User: This site on a phycobilisome protein is a largely helical surface where oily side chains lie among charged and polar ones. How does a binder cover the oily parts without burying a charge that has no partner? I have an 89-residue minibinder to start from.

Target: MLTQLKRLSIEADGRYASPQELQFCDEYFQSLPLRLSAYQKLKESADEIIALTELKMRAIDPKIFINSTGDFTPTWKKDIEQLVRYAAAALLFNDSDRLNEGLLIWHSTIAKSYKFDRTCKRTFQVMPEVMREYLSPEEFDLLSPLLSLNGVVLG

Starting binder: NIKDILEKLKKWAEENPEKVTEETKKEIEELEKALNDPKSTQKTKKKKLIGVIKATIKMVIAGDDDPELKAFVEALGDLNKLVDKSKDN

Backbone model:
């Protein structure tokens, strides 16, 4: 949605927009109440989602946040806070481009370490199922396609 | 189906009454007036719907300093200008 709006604003500069150029908004407007609810739930539950994701990851592998430099749990928490914000924004925009770009930036900073690669993979196995507990089935259905693409990239 | 979208947004607002801004209340009232006005065009109703949507998103994202969220609110304002320049009907 955001990318489409930016493109249309550039291409229609100095002319009338056609009805066809504006048609992509109709599905977005219909889905907007559900997207607002999902965005708000993710933002309000972010701390709980992160805490529960950490707990479940540690249950699978107690050393998941340990590398040669020490315990990187605080770094992971900061990065996951940003990822949850990007996921909430992607729902609201109906646009995964920013989430994917943010994920690539996150990968470039930590994924070259093979220990961080395991941590990234576990995060995307666990976090979506935690998020499912905080959303309605219809809300999760909007989020799931956005996360599945990212999970495939990381997997 | 502007009326259906408005009723869903109003239902959301009723579930979160402490979060509803005066700007959002005003935009909803203006859209309701347009929906009840037999002289109101579909173009006018769509512009006022975008106004409700913009105010609602602005209200929901309040306190989030993400510049892309602010850019999205601005893009909805640009969409309103594009609708204003479109042909009636």
């Amino acid at each position: 949605m955001l990318t489409q709006l930016k493109r249309l604003s550039i291409e229609a500069d100095g002319r009338y927009a056609s009805p066809q150029e504006l048609q992509f908004c109709d599905e977005y407007f219909q889905s907007l109440p559900l997207r607002l609810s999902a965005y708000q739930k993710l933002k309000e539950s972010a701390d709980e989602i992160i805490a529960l994701t950490e707990l479940k990851m540690r249950a699978i592998d107690p050393k998941i946040f340990i590398n040669s430099t020490g315990d990187f749990t605080p770094t992971w928490k900061k990065d996951i806070e940003q990822l949850v914000r990007y996921a909430a924004a992607a729902l609201l925009f109906n646009d995964s481009d920013r989430l994917n770009e943010g994920l690539l930036i996150w990968h470039s900073t930590i994924a070259k370490s093979y220990k961080f690669d395991r941590t990234c993979k576990r995060t995307f196995q666990v976090m979506p199922e935690v998020m499912r507990e905080y959303l309605s089935p219809e809300e999760f259905d909007l989020l799931s396609p956005l996360l599945s693409l990212n999970g495939v990239v990381l997997g | 189906n502007i009326k259906d979208i408005l009723e869903k947004l109003k239902k959301w607002a009723e579930e979160n009454p402490e979060k509803v801004t005066e700007e959002t209340k005003k935009e909803i009232e203006e859209l309701e007036k347009a929906l009840n006005d037999p002289k109101s065009t579909q173009k006018t109703k769509k512009k006022k719907l975008i106004g409700v949507i913009k105010a609602t998103i602005k209200m929901v994202i309040a306190g989030d300093d993400d510049p892309e969220l602010k850019a999205f609110v601005e893009a909805l304002g640009d969409l309103n200008k594009l609708v204003d320049k479109s042909k009636d009907n």

Reply: We can explore that by mutating the binder and comparing each variant with the parent sequence, the best design so far. The parent changes only when I say a mutation is carried forward. All structures and outcomes here are computed predictions, untested by experiment.

User: The first round is K8R, in helix 1, where the lysine rests on target P33. Is it predicted to improve, impair or maintain binding?

Reply: It likely maintains it. Arginine keeps the P33 contact and adds a hydrogen bond to the backbone of target Q30. One long, positive side chain appears to serve as well as the other.

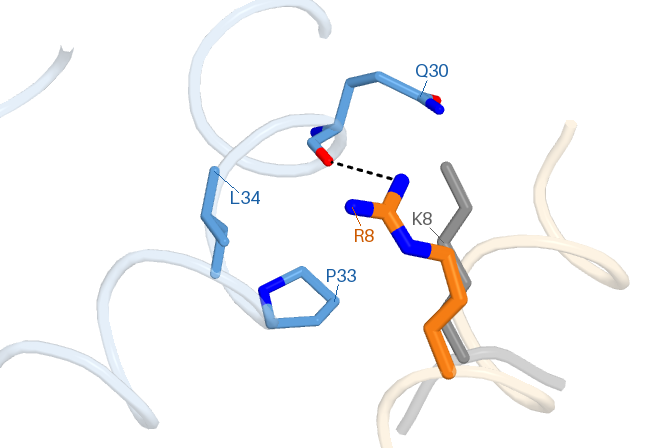
K8R near target Q30, P33 and L34, with the old side chain gray, the new one orange and target residues blue. Here and below, any dashes link polar atoms that lie close in one sampled model; the text counts only contacts that most of the models share.

User: Next door, binder L9 also lies against target P33. Would L9R make predicted binding stronger?

Reply: No, it is predicted to weaken greatly. Arginine leaves P33 and only grazes target L36, and binder W12 loses its hydrogen bond to target Q40. A charge probably fits poorly where leucine covered a nonpolar surface.

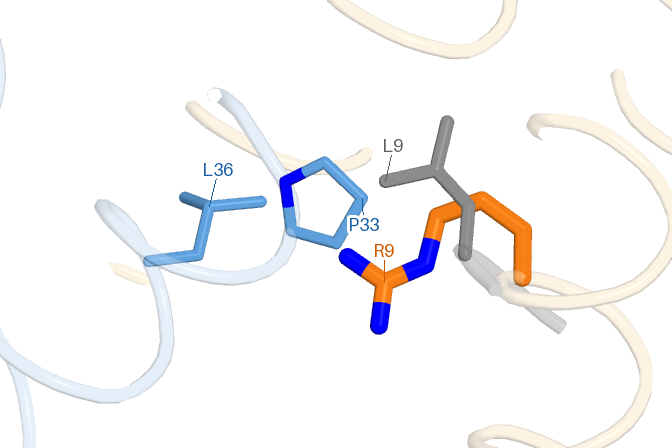
L9R beside target P33 and L36.

User: Binder D64, in a loop, hydrogen-bonds to target Y39 and forms a salt bridge with target K43. Would D64T be expected to raise or lower binding?

Reply: Neither, most likely. Threonine gives up both interactions but hydrogen-bonds to K43, so a neutral polar group seems sufficient here.

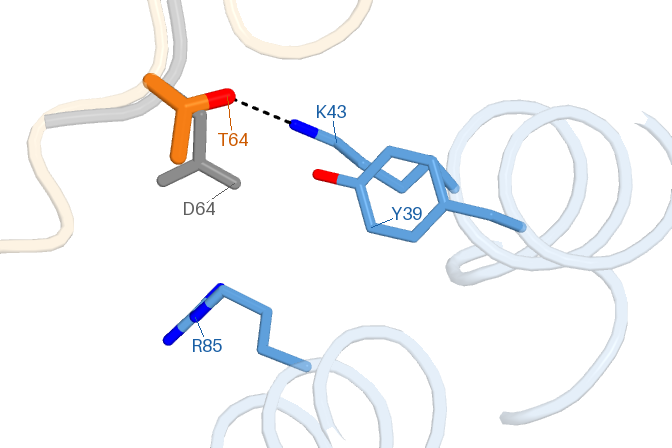
D64T with target Y39, K43 and R85.

User: Binder loop residue S86 only brushes target Y16, A17 and L22. What is the impact of S86V?

Reply: Negligible, most likely. Valine stays just as loosely in touch with them, probably too far out for its greasiness to count.

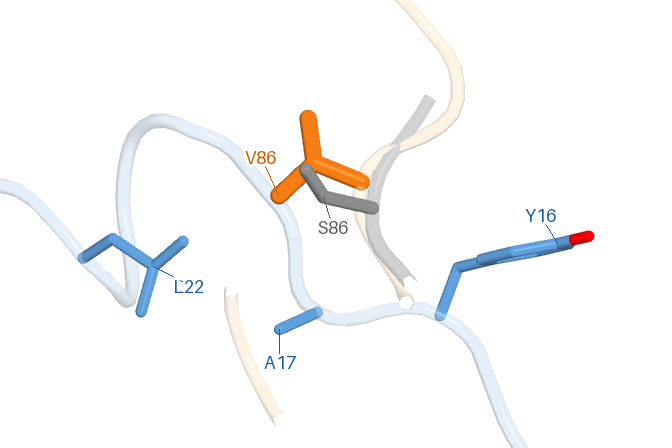
S86V near target Y16, A17 and L22.

User: In helix 3, binder K46 forms a salt bridge with target D26. Estimate the effect of K46I.

Reply: It likely impairs predicted binding. Isoleucine makes no lasting target contact, and the binder also loses its links from W12 to target Q40 and from D66 to target R98. Leaving D26 unpartnered with nothing in exchange may be the cost.

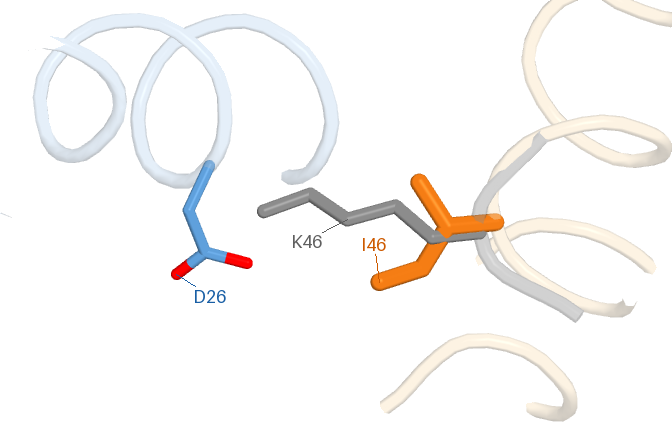
K46I and target D26.

User: Binder W12, in helix 1, hydrogen-bonds to target Q40. If the binder carried W12H, would it be expected to bind more strongly?

Reply: Yes, it is predicted to, and W12H is carried forward. Histidine keeps the Q40 bond and settles against target L36, while binder V60 gains contact with Q40. The smaller ring may let the surfaces fit more closely.

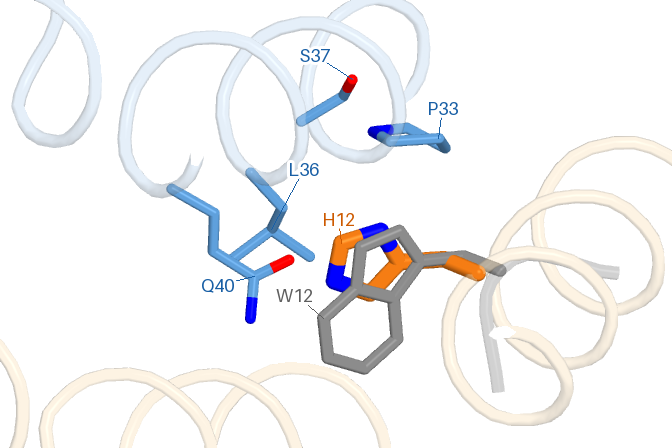
W12H among target P33, L36, S37 and Q40.

User: Binder I57, in helix 3, sits against target L32. Relative to the new parent sequence, would I57R be expected to raise or lower binding?

Reply: Lower it greatly, most likely. No reliable bound arrangement emerges, so there are no new contacts to describe. Presumably a long, charged side chain cannot be accommodated in this hydrophobic spot.

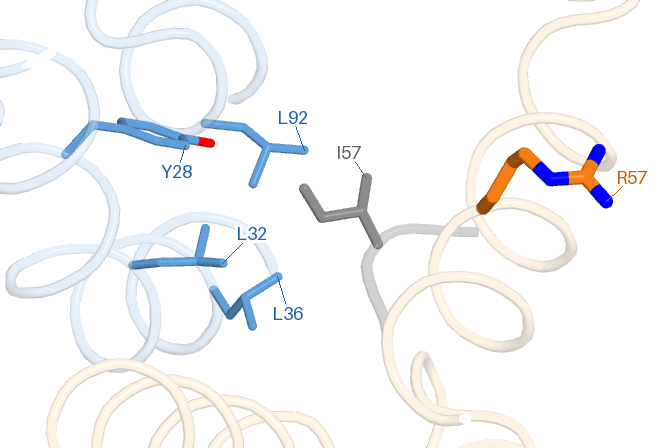
I57R, laid onto the parent's pose, with target Y28, L32, L36 and L92.

User: In helix 4, binder L82 touches target L8. How would you describe the impact of L82W?

Reply: Probably negligible. Tryptophan keeps L8 and spreads onto target S9 and A12. There seems to be room for the ring, but covering those small residues brings no predicted gain.

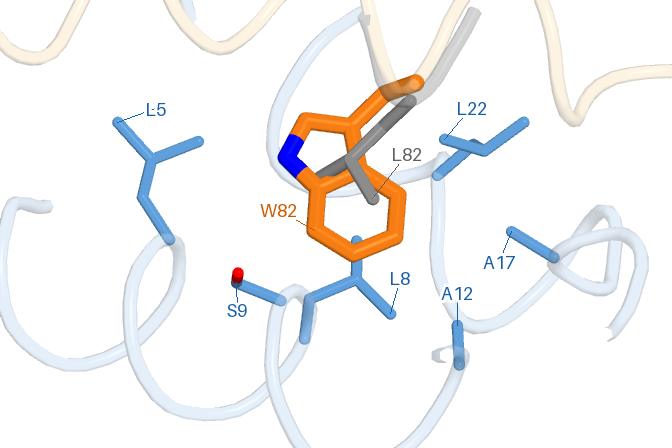
L82W with target L5, L8, S9, A12, A17 and L22.

User: Binder E68, in helix 4, leans on target F93 and R98. Is E68A predicted to improve, impair or maintain binding?

Reply: It likely maintains it. Alanine still touches both, which suggests that the acid group is dispensable in this parent.

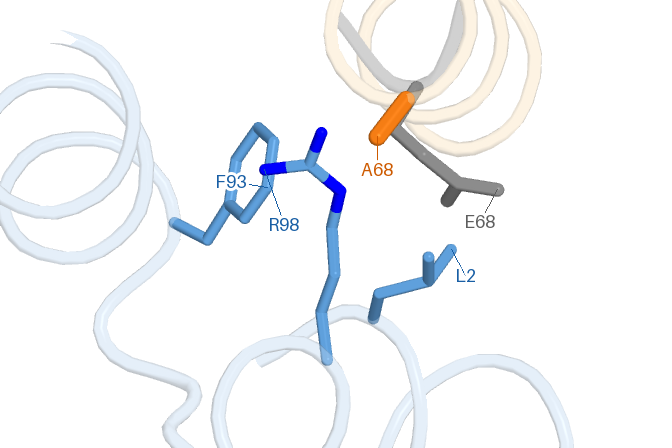
E68A near target L2, F93 and R98.

User: This round pairs I53Y with K85L. Binder I53, in helix 3, contacts target F29 and L32, and binder K85, in helix 4, contacts target Y16. Would modelled binding get stronger?

Reply: No, it is expected to weaken. Both new residues keep those contacts, and tyrosine adds a hydrogen bond to the F29 backbone, but binder I5 loses its hold on F29. The ring may crowd that area, although the two mutations cannot be judged separately.

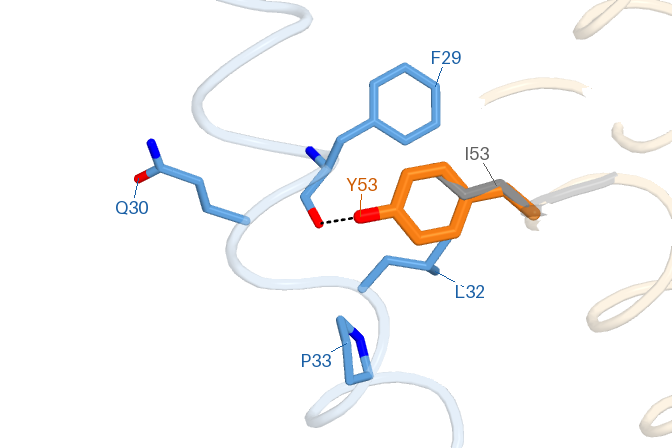
I53Y with target F29, Q30, L32 and P33.

User: Binder L79, in helix 4, nestles against target L5, C25 and F29. Is L79I predicted to raise or lower binding?

Reply: Neither; it would likely leave predicted binding unchanged. Isoleucine reaches the same residues, so this hydrophobic patch appears to accept either branching pattern.

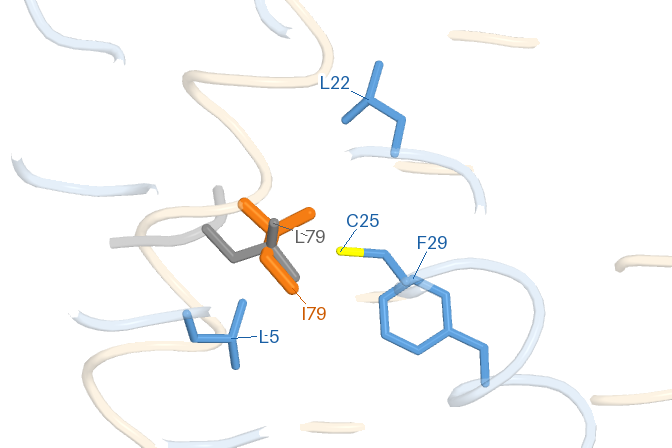
L79I among target L5, L22, C25 and F29.

User: Now take K46Y with D88E. Binder K46 pairs with target D26, and binder loop residue D88 touches target P19. What is their impact?

Reply: Negligible, most likely. Tyrosine hydrogen-bonds to D26 and lies against target L22 and F29, while the glutamate finds no stable contact. Unlike isoleucine, tyrosine may replace what lysine offered, though the second mutation clouds the comparison.

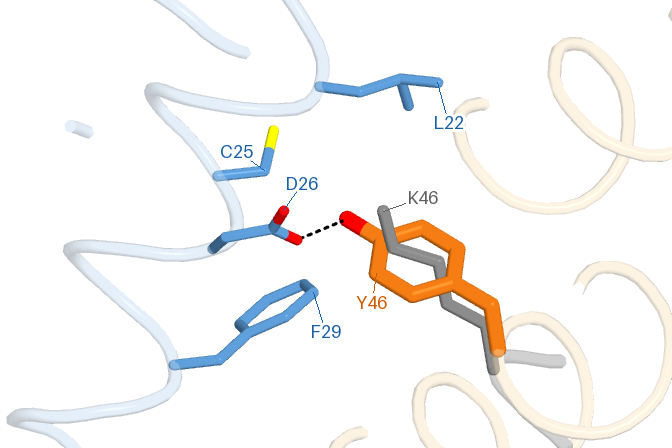
K46Y with target L22, C25, D26 and F29.

User: Binder H12 touches target L36 and hydrogen-bonds to target Q40. Estimate what H12T does to predicted binding.

Reply: It likely maintains it. Threonine hardly reaches Q40, but binder N16 takes over the hydrogen bond, which may compensate. Histidine itself does not seem essential.

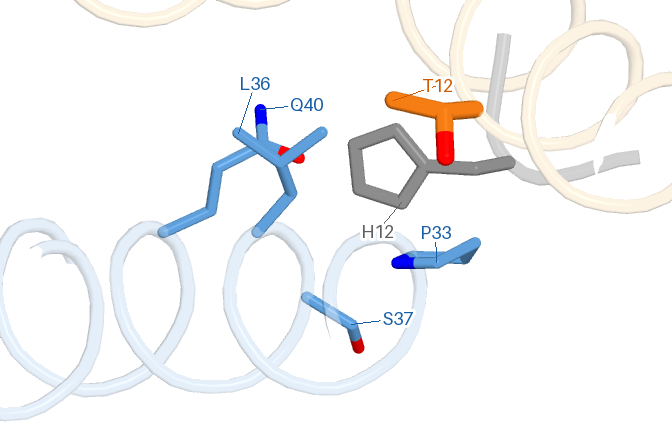
H12T near target P33, L36, S37 and Q40.

User: Binder L76, in helix 4, makes only glancing contact with target L5. Would L76I be expected to strengthen binding?

Reply: No, predicted binding stays about the same. Isoleucine skims L5 and target Y28, and a similar side chain so lightly engaged probably changes little.

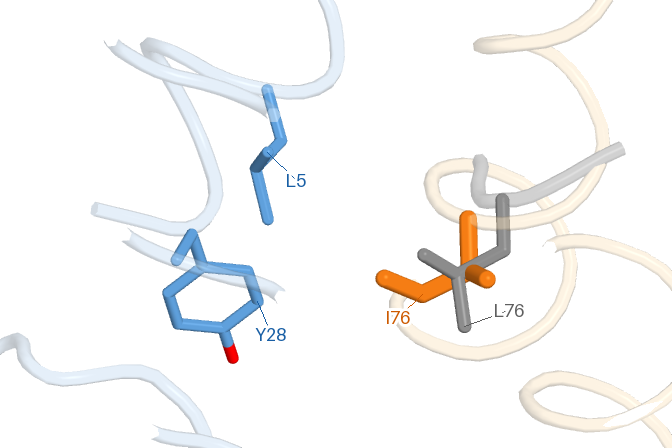
L76I beside target L5 and Y28.

User: Back at binder K8, which rests on target P33, would K8F be expected to raise or lower binding?

Reply: Lower it, most likely. Phenylalanine still touches P33, but binder L9 loses that contact, binder H12 leaves target L36, and binder D64 loses its salt bridge with target K43. A rigid ring may shift helix 1 where flexible lysine and arginine can adapt.

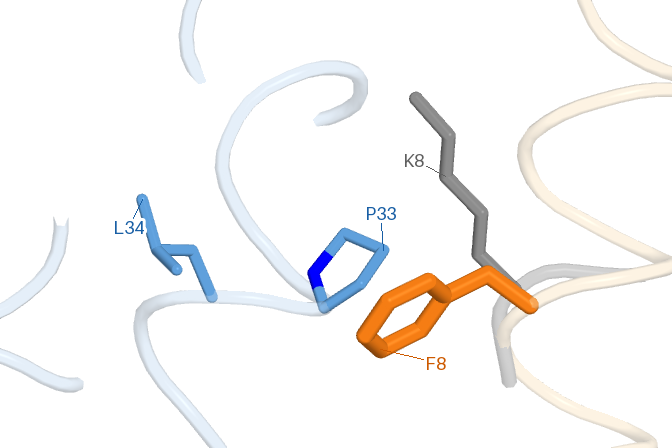
K8F near target P33 and L34.

User: This round combines I53A and V60A in helix 3. Binder I53 contacts target F29 and L32, and binder V60 contacts target L36, Y39 and Q40. How would you describe the impact?

Reply: Positive, most likely, and both are carried forward. Binder A53 keeps F29, while A60 only brushes L36 and Y39. Binder H12 loses its bond to Q40, but binder L49 gains F29 and binder I57 reaches target L92. Less bulk may let helix 3 sit closer, though neither mutation can be credited alone.

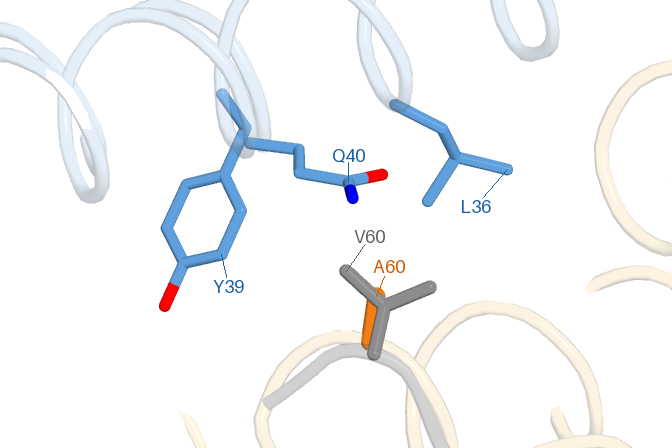
V60A with target L36, Y39 and Q40.

User: Binder I57 now touches target L32 and L92, and binder L69, in helix 4, touches target A89 and F93. Is I57F with L69A predicted to improve, impair or maintain binding?

Reply: It likely impairs it severely. Phenylalanine keeps L92 but trades L32 for target L36, and alanine scarcely reaches F93. Binder D66 also loses its salt bridge with target R98. An ill-fitting ring, a gap left by the leucine, or both could be responsible.

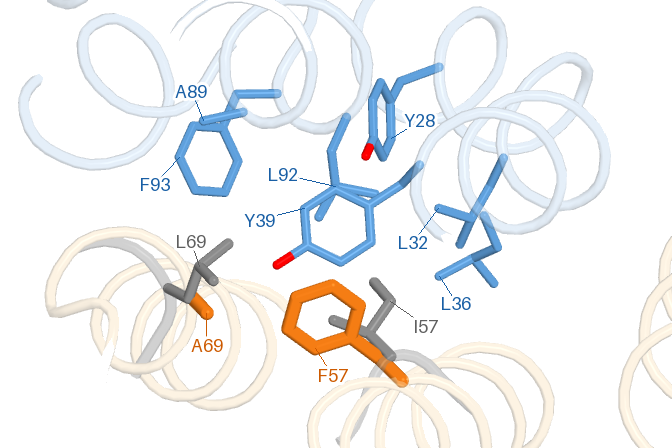
I57F and L69A with target Y28, L32, L36, Y39, A89, L92 and F93.

User: Binder F72, in helix 4, lies against target M1, L2, L5, Y28 and F93. With F72A, would computed binding get stronger?

Reply: Yes, it is predicted to, and F72A is carried forward. Alanine keeps only F93, but binder I57 and V73 now reach that residue too, and binder E68 forms a salt bridge with target R98. The gain comes despite losing binder K46's bridge to target D26 and binder D64's bond to target Y39. The large ring may have been holding its neighbors away from the target.

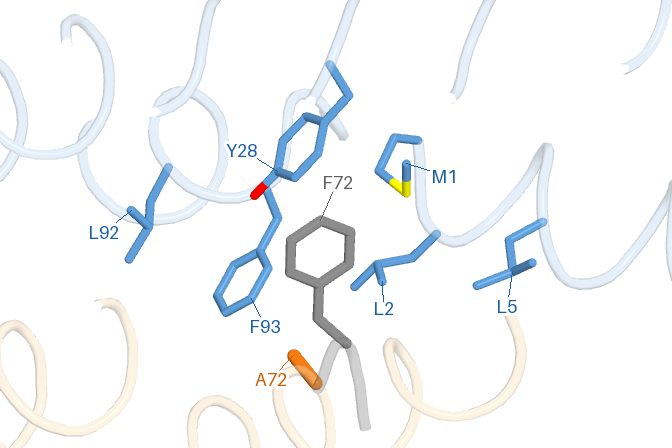
F72A with target M1, L2, L5, Y28, L92 and F93.

User: Which design is best overall?

Reply: The one carrying W12H, I53A, V60A and F72A. It is predicted to bind far better than the starting design, with a confidently modelled interface.

Final binder: NIKDILEKLKKHAEENPEKVTEETKKEIEELEKALNDPKSTQKTKKKKLIGVAKATIKMAIAGDDDPELKAAVEALGDLNKLVDKSKDN

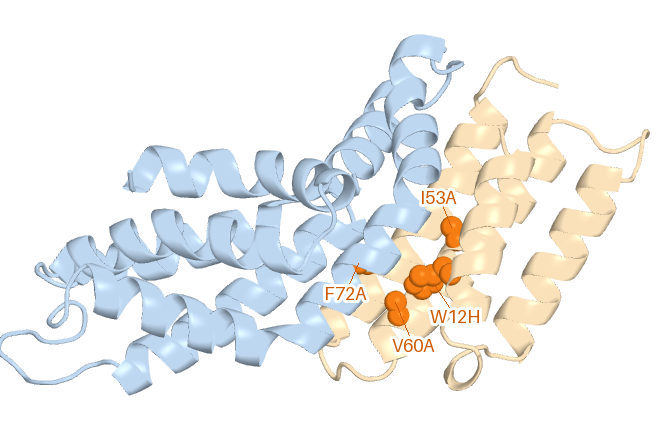
The final complex, with the target pale blue, the binder pale orange and side chains that differ from the start as orange spheres.

User: So what does this target want from a binder?

Reply: The predictions favor a close-fitting hydrophobic face built from modestly sized side chains. Binder L9 covers target L32 and P33, and binder I57 meets target L32, L92 and F93; both seem to need aliphatic residues. Binder I5, L49 and I50 gather around target F29, while binder L76, L79 and L82 cover the patch around target M1, L5 and C25. Around these, the predictions favor alanine at binder position 72, alanines at 53 and 60 as a pair, and histidine or threonine over tryptophan at 12.

The polar contacts are more negotiable. In the final model, binder D66 and E68 pair with target R98, binder K85 with target D13, and binder N16 with target Q40, but added hydrogen bonds or salt bridges do not reliably improve predicted binding. Binder position 8 suits lysine or arginine, and 46 appears to suit a residue able to reach target D26, although that link is absent from the final model.

The predictions argue against arginine at binder positions 9 and 57, phenylalanine at 8 and isoleucine at 46. Aromatic rings at 53 or 57 also look risky, though each appears only alongside another mutation. Overall, the predictions favor side chains that leave room for their neighbors to reach the target.